How does a small protein grip a surface where oily side chains lie right beside charged ones? Covering the nonpolar parts displaces water, but any charge or backbone group buried along the way needs a new partner. That was the problem posed by this site on an AcrR family transcriptional regulator from Microbacteriaceae. All structures and binding effects here were predicted by computation, with nothing measured in an experiment.

Target sequence: MTDQHREKPIPPSRRSSRTHEAVLKAAIELFEKSGYSRMTIDAIADRAGASKATIYRWWAGKGAILLEAFLSGVEADLAFPDSGTLREDLVAQVSALVDVLGQTNLGLMAVALLGEAQHDTQLAAAFRSGWLEPRRTVGRDVLFRATERGELRADLDLEVVLDGLYGPVYLRLLFGHGPLDRPTIETLVDQVLQGIATPERR

Starting binder: MTKEELKELFKELKKNKKKALKEAKEVEKEVKKRFKEFRDSNDEVSKEETEAYATILTIIKDFRYGLSYAFDKAMLKVLAELRKL

The two are predicted to dock like this:
């Protein structure tokens, strides 16, 4: 389901927008109260004051509803880094990801969506295109510009570099086995940079 | 290829990437617009119709990201060749 801006030239479409928002709110409340597995389309419909037919106009299932709720909760801009150093730009990017997922509600939603994506290919694709890819695009642009400037080797697989920068954040979110504080982020970025920077000439 | 030819190829790839991504985004907007019109003109939209739209939109988004990846890979190859000269 798309989170596209809704253009409604006809007055009745304003009621659809309010119902749409009520469904997202109901999904968040039910998720917070009972978790993903106990959410149902029936419970969402009842709490939102909407019919199942109304819900299916916008979403194919509860996963799509929760994904859209998650995406609207992460209103923070995908900030483009200032022209600082490569290190500063990467620390800012990883910190922005940590800031979003460190909000208890959003972090728990992300974990639930990741879990469901393992057996729902449509949800997996929607999560990838709506959440993962936009953030990776910003990081990739930073790495590409650094490569253009000669700061990074040109033989890198930038997707693997991005996995190394963002992967540890998701791993710690899922298992809770270590901190995601500023010193940890700086260490992560520094260790990745040691592996990808253009070798010193001597 | 000469250093100058590689520099020109890089510029052309960058220009074409920008153009291709812009067109892919416009297709995404058009698909969203047409389904919105469908929803607005119909009292009942089935779960299956909504699922089909979501699938189509996902395919289009995946294509746009894949297009970006392909251009970036080509441009990095050009940069690597430039560094040999």

The 85-residue minibinder had two helices joined by a loop. The loop and nearby helix ends met the target's Y56 to A60 segment. The second helix then ran past the target's Q122, R128 and E133 to a patch around F144, T147 and L158. Each trial made two substitutions in the reference, the best design so far, which was initially the starting binder.

Trial 1 changed Y to F at position 53 and L to K at position 76, and the calculation strongly disfavored the pair. The binder's Y53 had made no lasting contact, while its L76 had nestled against the target's F144, T147 and L158. The variant could not be docked reliably. Putting a charge into that largely nonpolar patch was a plausible cause, though the other substitution may have contributed.

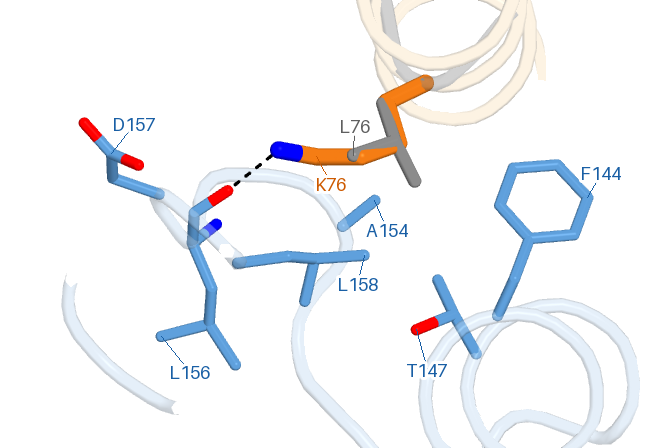
L to K at binder position 76 near target F144, T147 and L158, with the old side chain gray, the new one orange and target residues blue. These views use one predicted model apiece and draw its polar contacts as dashes; some don't hold up in repeat predictions, and the text doesn't count them.

In trial 2, K to L at position 32 came with A to L at position 80. Computed binding fell sharply. Position 32 stayed clear of the target, and the binder's L80 only grazed target A154, as alanine had. These contacts did not explain the loss.

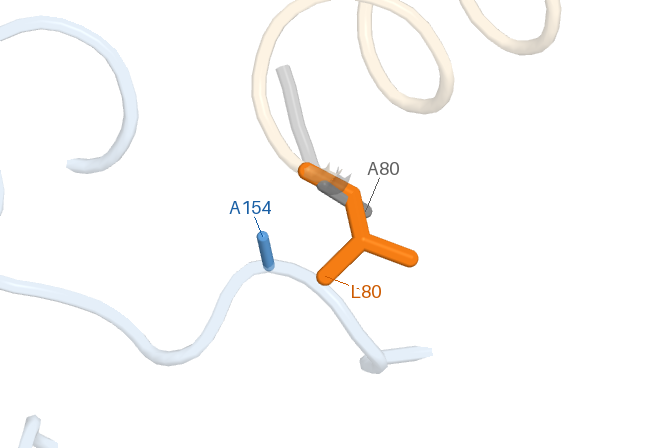
A to L at binder position 80, beside target A154.

Trial 3, D to F at position 43 and R to F at position 83, was expected to hurt. The binder's loop residue 43 lost its backbone hydrogen bond to target R57. Near the end of the second helix, R83 had hydrogen-bonded to the backbone of target T147 and L152, whereas phenylalanine merely rested against G150 and A154. Either loss of polar bonding could have mattered.

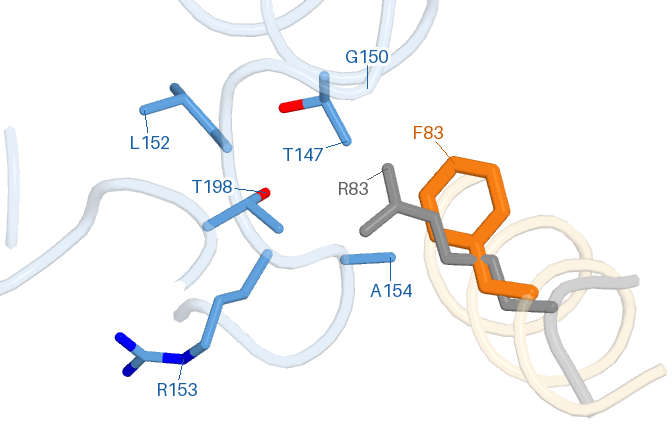
R to F at binder position 83, with target T147, G150, L152 and A154.

With K to I at position 36 and K to Y at position 47, trial 4 lowered computed binding. Position 36 remained off the interface. The binder's Y47 kept lysine's contacts with target Y56 and A60 and added a hydrogen bond to the A60 backbone. However, binder T50, while gaining contact with those same residues, lost its bond to the target's R57 backbone, perhaps a poor trade.

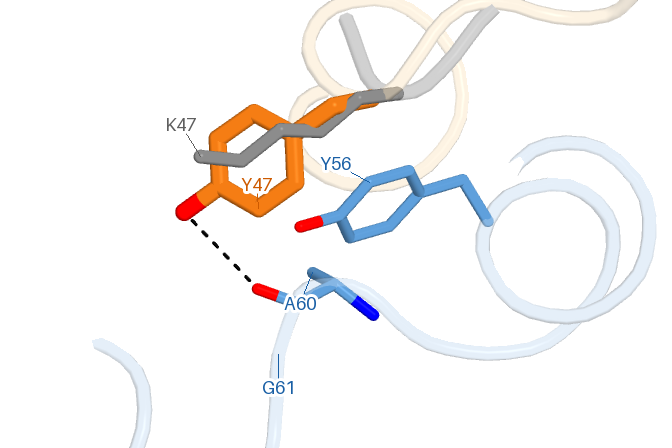
K to Y at binder position 47, near target Y56 and A60.

Trial 5 combined K to Q at position 32 with T to G at position 50 and was expected to hurt badly. Neither residue at 32 engaged the target. The binder's T50 had hydrogen-bonded to the backbone of target Y56 and R57 while fitting against R57, W58 and W59. Glycine, with no side chain and a tendency to loosen helices, only brushed A60, making it the likelier culprit.

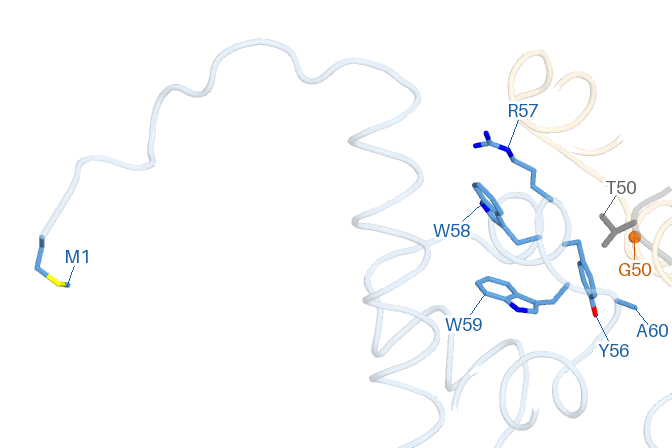
T to G at binder position 50, facing target Y56 through A60.

Trial 6 tried K to D at position 36 and Y to F at position 65, leaving computed binding about level. Position 36 again lay away from the target. The binder's F65 covered target S129, E133 and P134 just as tyrosine had, suggesting that the hydroxyl added little. The reference stayed unchanged.

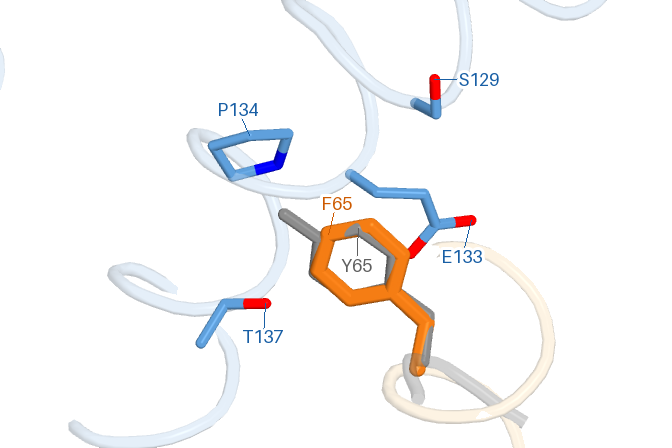
Y to F at binder position 65, against target S129, E133 and P134.

Glutamine entered twice in trial 7, as D to Q at position 43 and T to Q at position 50. The calculation heavily disfavored the result. The binder's Q43 preserved the backbone bond to target R57. Its Q50 bonded to the backbone of target W58 instead of Y56 and R57, so polarity alone apparently could not stand in for threonine's short reach.

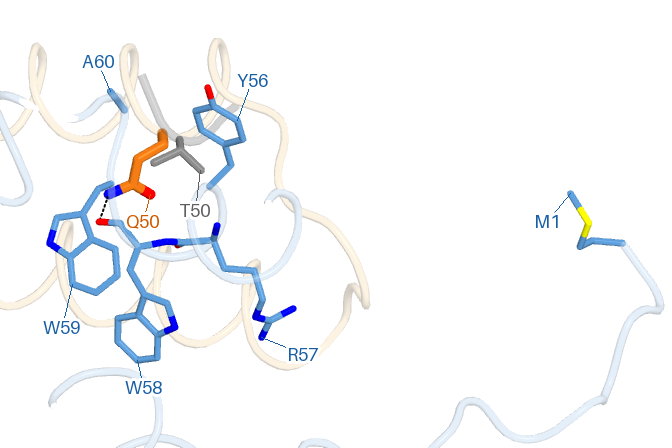
T to Q at binder position 50, with target Y56, R57, W58 and W59.

For trial 8, F to K at position 10 and T to I at position 58, computed binding went down. In the binder's first helix, F10 had lain against target F144 and E148; lysine formed a salt bridge with E148 but gave up F144. The binder's I58 extended its contact from target A125 to A126, and its L79 picked up F144. Those gains may not have repaid the lost aromatic contact.

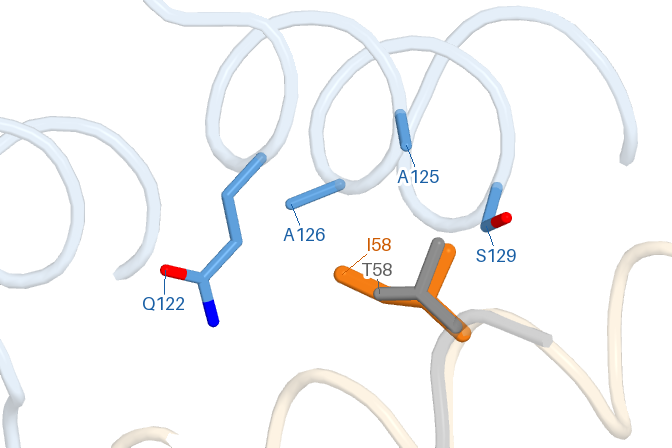
T to I at binder position 58, near target A125 and A126.

Trial 9 paired R to Y at position 39 with T to V at position 50. Computed binding dropped steeply, and no dependable bound arrangement emerged. The binder's R39 had touched target W58 and made a backbone hydrogen bond to R57. Valine matches threonine's shape but lacks its hydroxyl, so lost hydrogen bonding at 50 was a reasonable suspect, though inseparable from the change at 39.

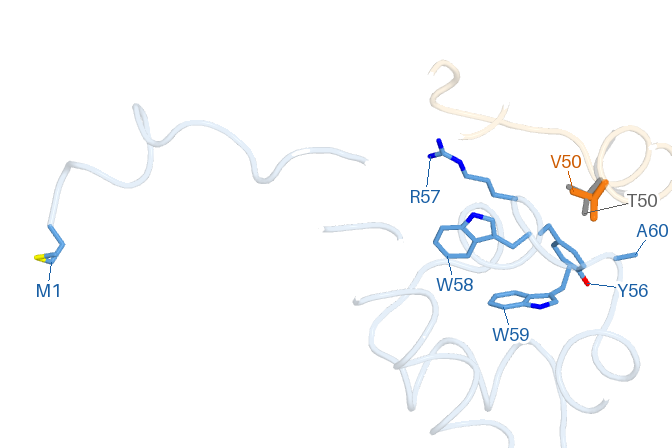
T to V at binder position 50, alongside target Y56 through W59.

N to E at position 42 and R to Y at position 83 made up trial 10, which the calculation disfavored. The binder's loop kept its backbone bond from position 42 to target R57. Its Y83 bonded to the backbone of target T147 and E148, abandoning L152. Arginine, with several hydrogen-bond donors, may have suited that stretch of backbone better.

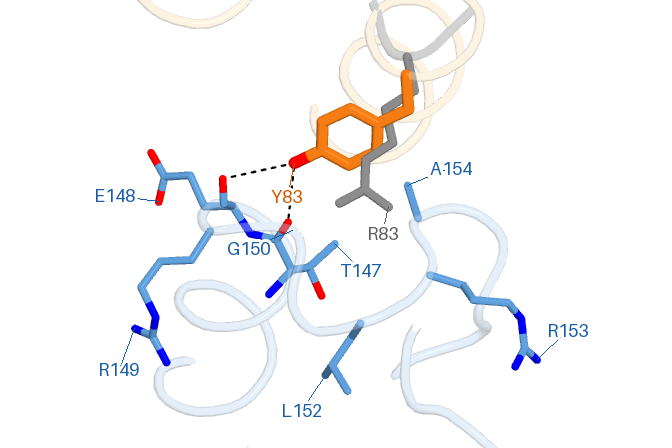
R to Y at binder position 83, with target T147, E148, L152 and A154.

Trial 11 introduced D to K at position 40 and L to M at position 76, a combination expected to hurt. Position 40 had no persistent contact either way. The binder's M76 retained target F144, T147 and L158 and also reached A154 and L156, so the contacts offered no clear reason for the decline.

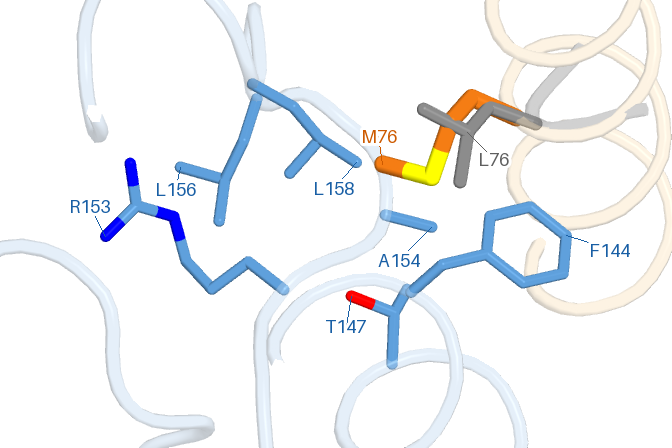
L to M at binder position 76, among target F144, T147, A154, L156 and L158.

Trial 12 brought K to P at position 47 and Y to E at position 65, and computed binding declined. The binder's P47 kept target Y56 but lost A60. Its E65 gave up target S129 and P134 and placed a negative charge beside E133. Repulsion and reduced surface coverage probably both contributed.

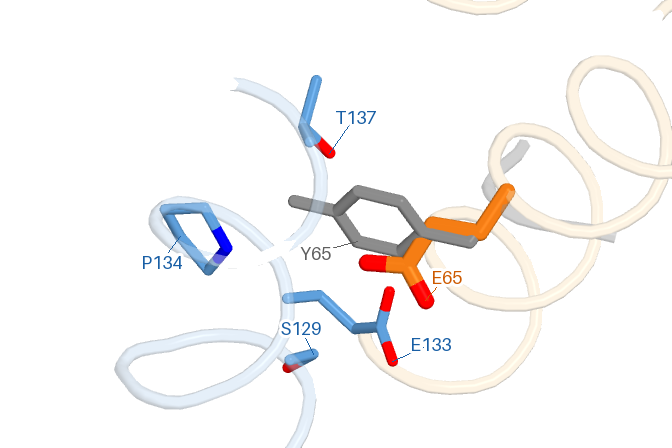
Y to E at binder position 65, near target S129, E133 and P134.

Trial 13, S to D at position 68 and Y to R at position 69, was favored by the calculation. The binder's Y69 had touched only target E159; arginine kept that contact and formed a salt bridge with E133, despite lying against the like-charged R140. Binder D68 lightly touched target T137 and R140, which serine had not. Binder D72 also now met R140, but sat near the target's negative D141. Better charge pairing plausibly drove the gain, and both substitutions entered the reference.

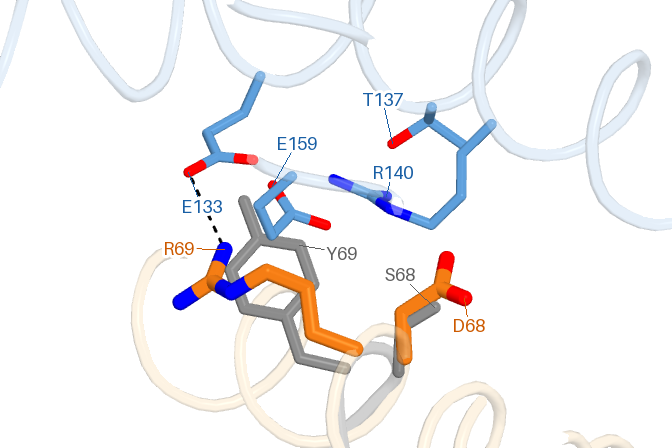
S to D at binder position 68 and Y to R at position 69, with target E133, T137, R140 and E159.

In trial 14, D to T at position 72 accompanied L to M at position 76. Computed binding went up. The binder's T72 kept contact with target R140 and F144 without the repulsion from D141, and its M76 added target A154. Meanwhile, binder D68 formed a salt bridge with R140, and L79 reached F144. Since the same methionine had been disfavored with another partner in trial 11, removing the charge at 72 may have mattered more, though neither substitution was tested alone. Both were carried into the new reference.

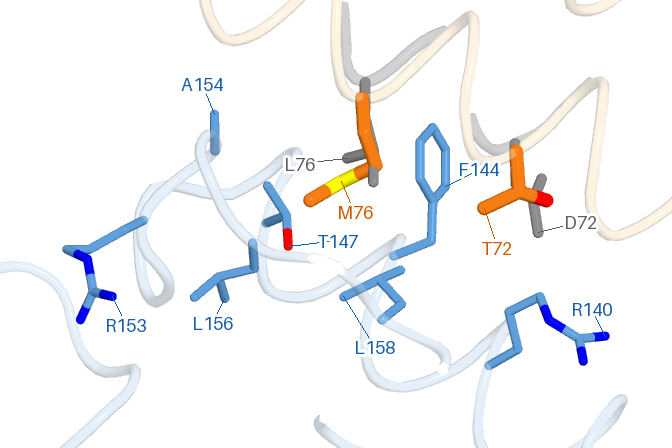
D to T at binder position 72 and L to M at position 76, with target R140, F144, T147, A154 and L158.

Trial 15 revisited Y to F at position 65, now with K to R at position 73, and was expected to make little difference. The ring again covered target S129, E133 and P134, while binder position 73 stayed out of contact. Neither substitution was kept.

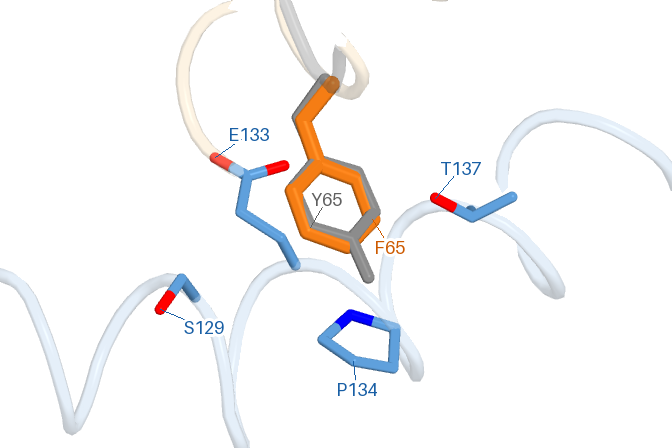
Y to F at binder position 65, beside target S129, E133 and P134.

After K to E at position 33 and K to Q at position 47 in trial 16, computed binding held roughly steady, and the reference stood. Position 33 was off the interface. The binder's Q47 maintained contact with target Y56 and A60 and added a bond to the A60 backbone, suggesting that lysine's charge was not essential.

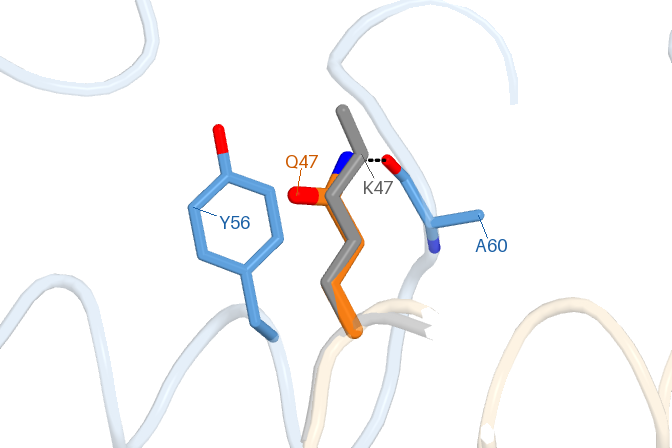
K to Q at binder position 47, next to target Y56 and A60.

The calculation disfavored trial 17, D to E at position 62 with M to Y at position 76. The binder's E62 preserved the salt bridge to target R128. Its Y76 added contact with target L156 and a hydrogen bond to the R153 backbone, but the bridge between binder D68 and target R140 disappeared. The bulkier ring may have shifted the helix.

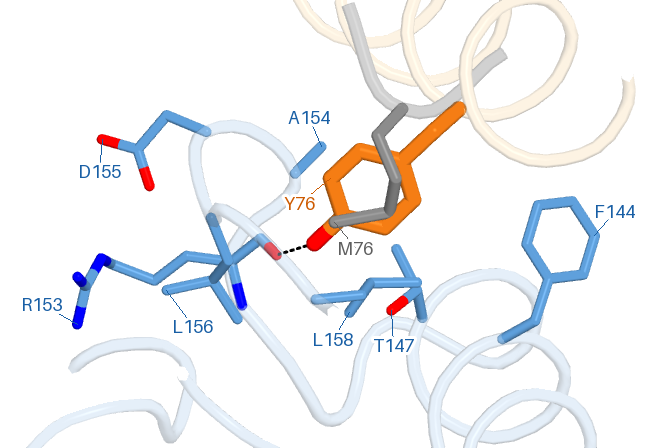
M to Y at binder position 76, among target F144, T147, R153, L156 and L158.

Trial 18 substituted T to Y at position 50 and M to Y at position 75, and was expected to hurt considerably. The binder's Y75 still touched target F144, although its M76 no longer did. Its Y50 kept W58 and bonded to the target's E68, but lost the backbone bonds to Y56 and R57. Binder N42 and D43 also let go of R57, as though the large ring had pried the loop away.

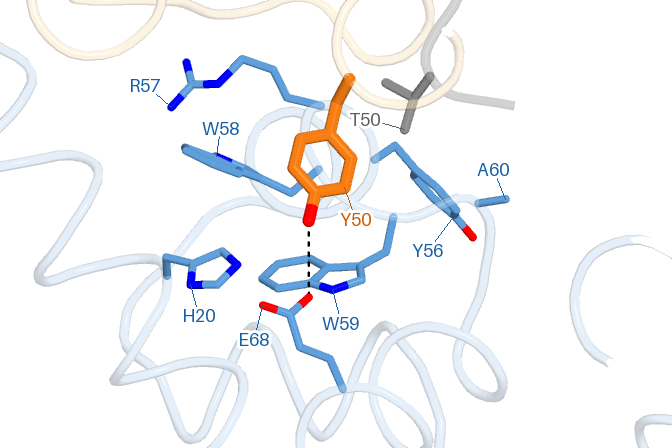
T to Y at binder position 50, with target Y56, R57, W58 and E68.

The best design overall came from trial 14, with computed binding far above the start and a confidently modelled interface. It carried S to D at position 68, Y to R at position 69, D to T at position 72 and L to M at position 76.

Final binder: MTKEELKELFKELKKNKKKALKEAKEVEKEVKKRFKEFRDSNDEVSKEETEAYATILTIIKDFRYGLDRAFTKAMMKVLAELRKL

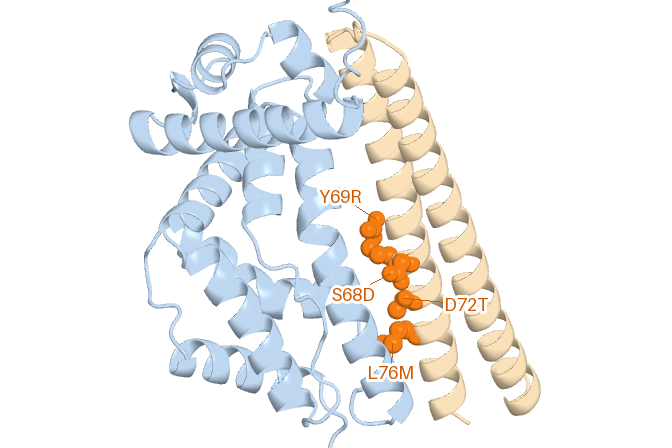
The whole final complex, with the target pale blue, the binder pale orange and side chains that differ from the start as orange spheres.

Because substitutions came in pairs, the lessons for single positions remain inferences. At one end of the site, the predictions favored a small hydrogen-bonding threonine at binder position 50, supported by backbone bonds from positions 39, 42 and 43 to target R57. Every variant that replaced this threonine was strongly disfavored. Lysine or glutamine served at 47.

In the middle, they favored an aromatic ring at binder position 65 and complementary charges: binder D62 with target R128, D68 with R140, and R69 with E133. Acidic side chains at binder positions 65 and 72, close to target E133 and D141, looked best avoided.

At the other end, they favored nonpolar cover for the target's F144 patch from binder F10, M75, M76 and L79, with neutral T72 at its edge and R83 bonding to the target backbone. Designs with lysine at 10 or 76, tyrosine at 75 or 76, or an aromatic ring at 83 were all disfavored, even when they made new contacts.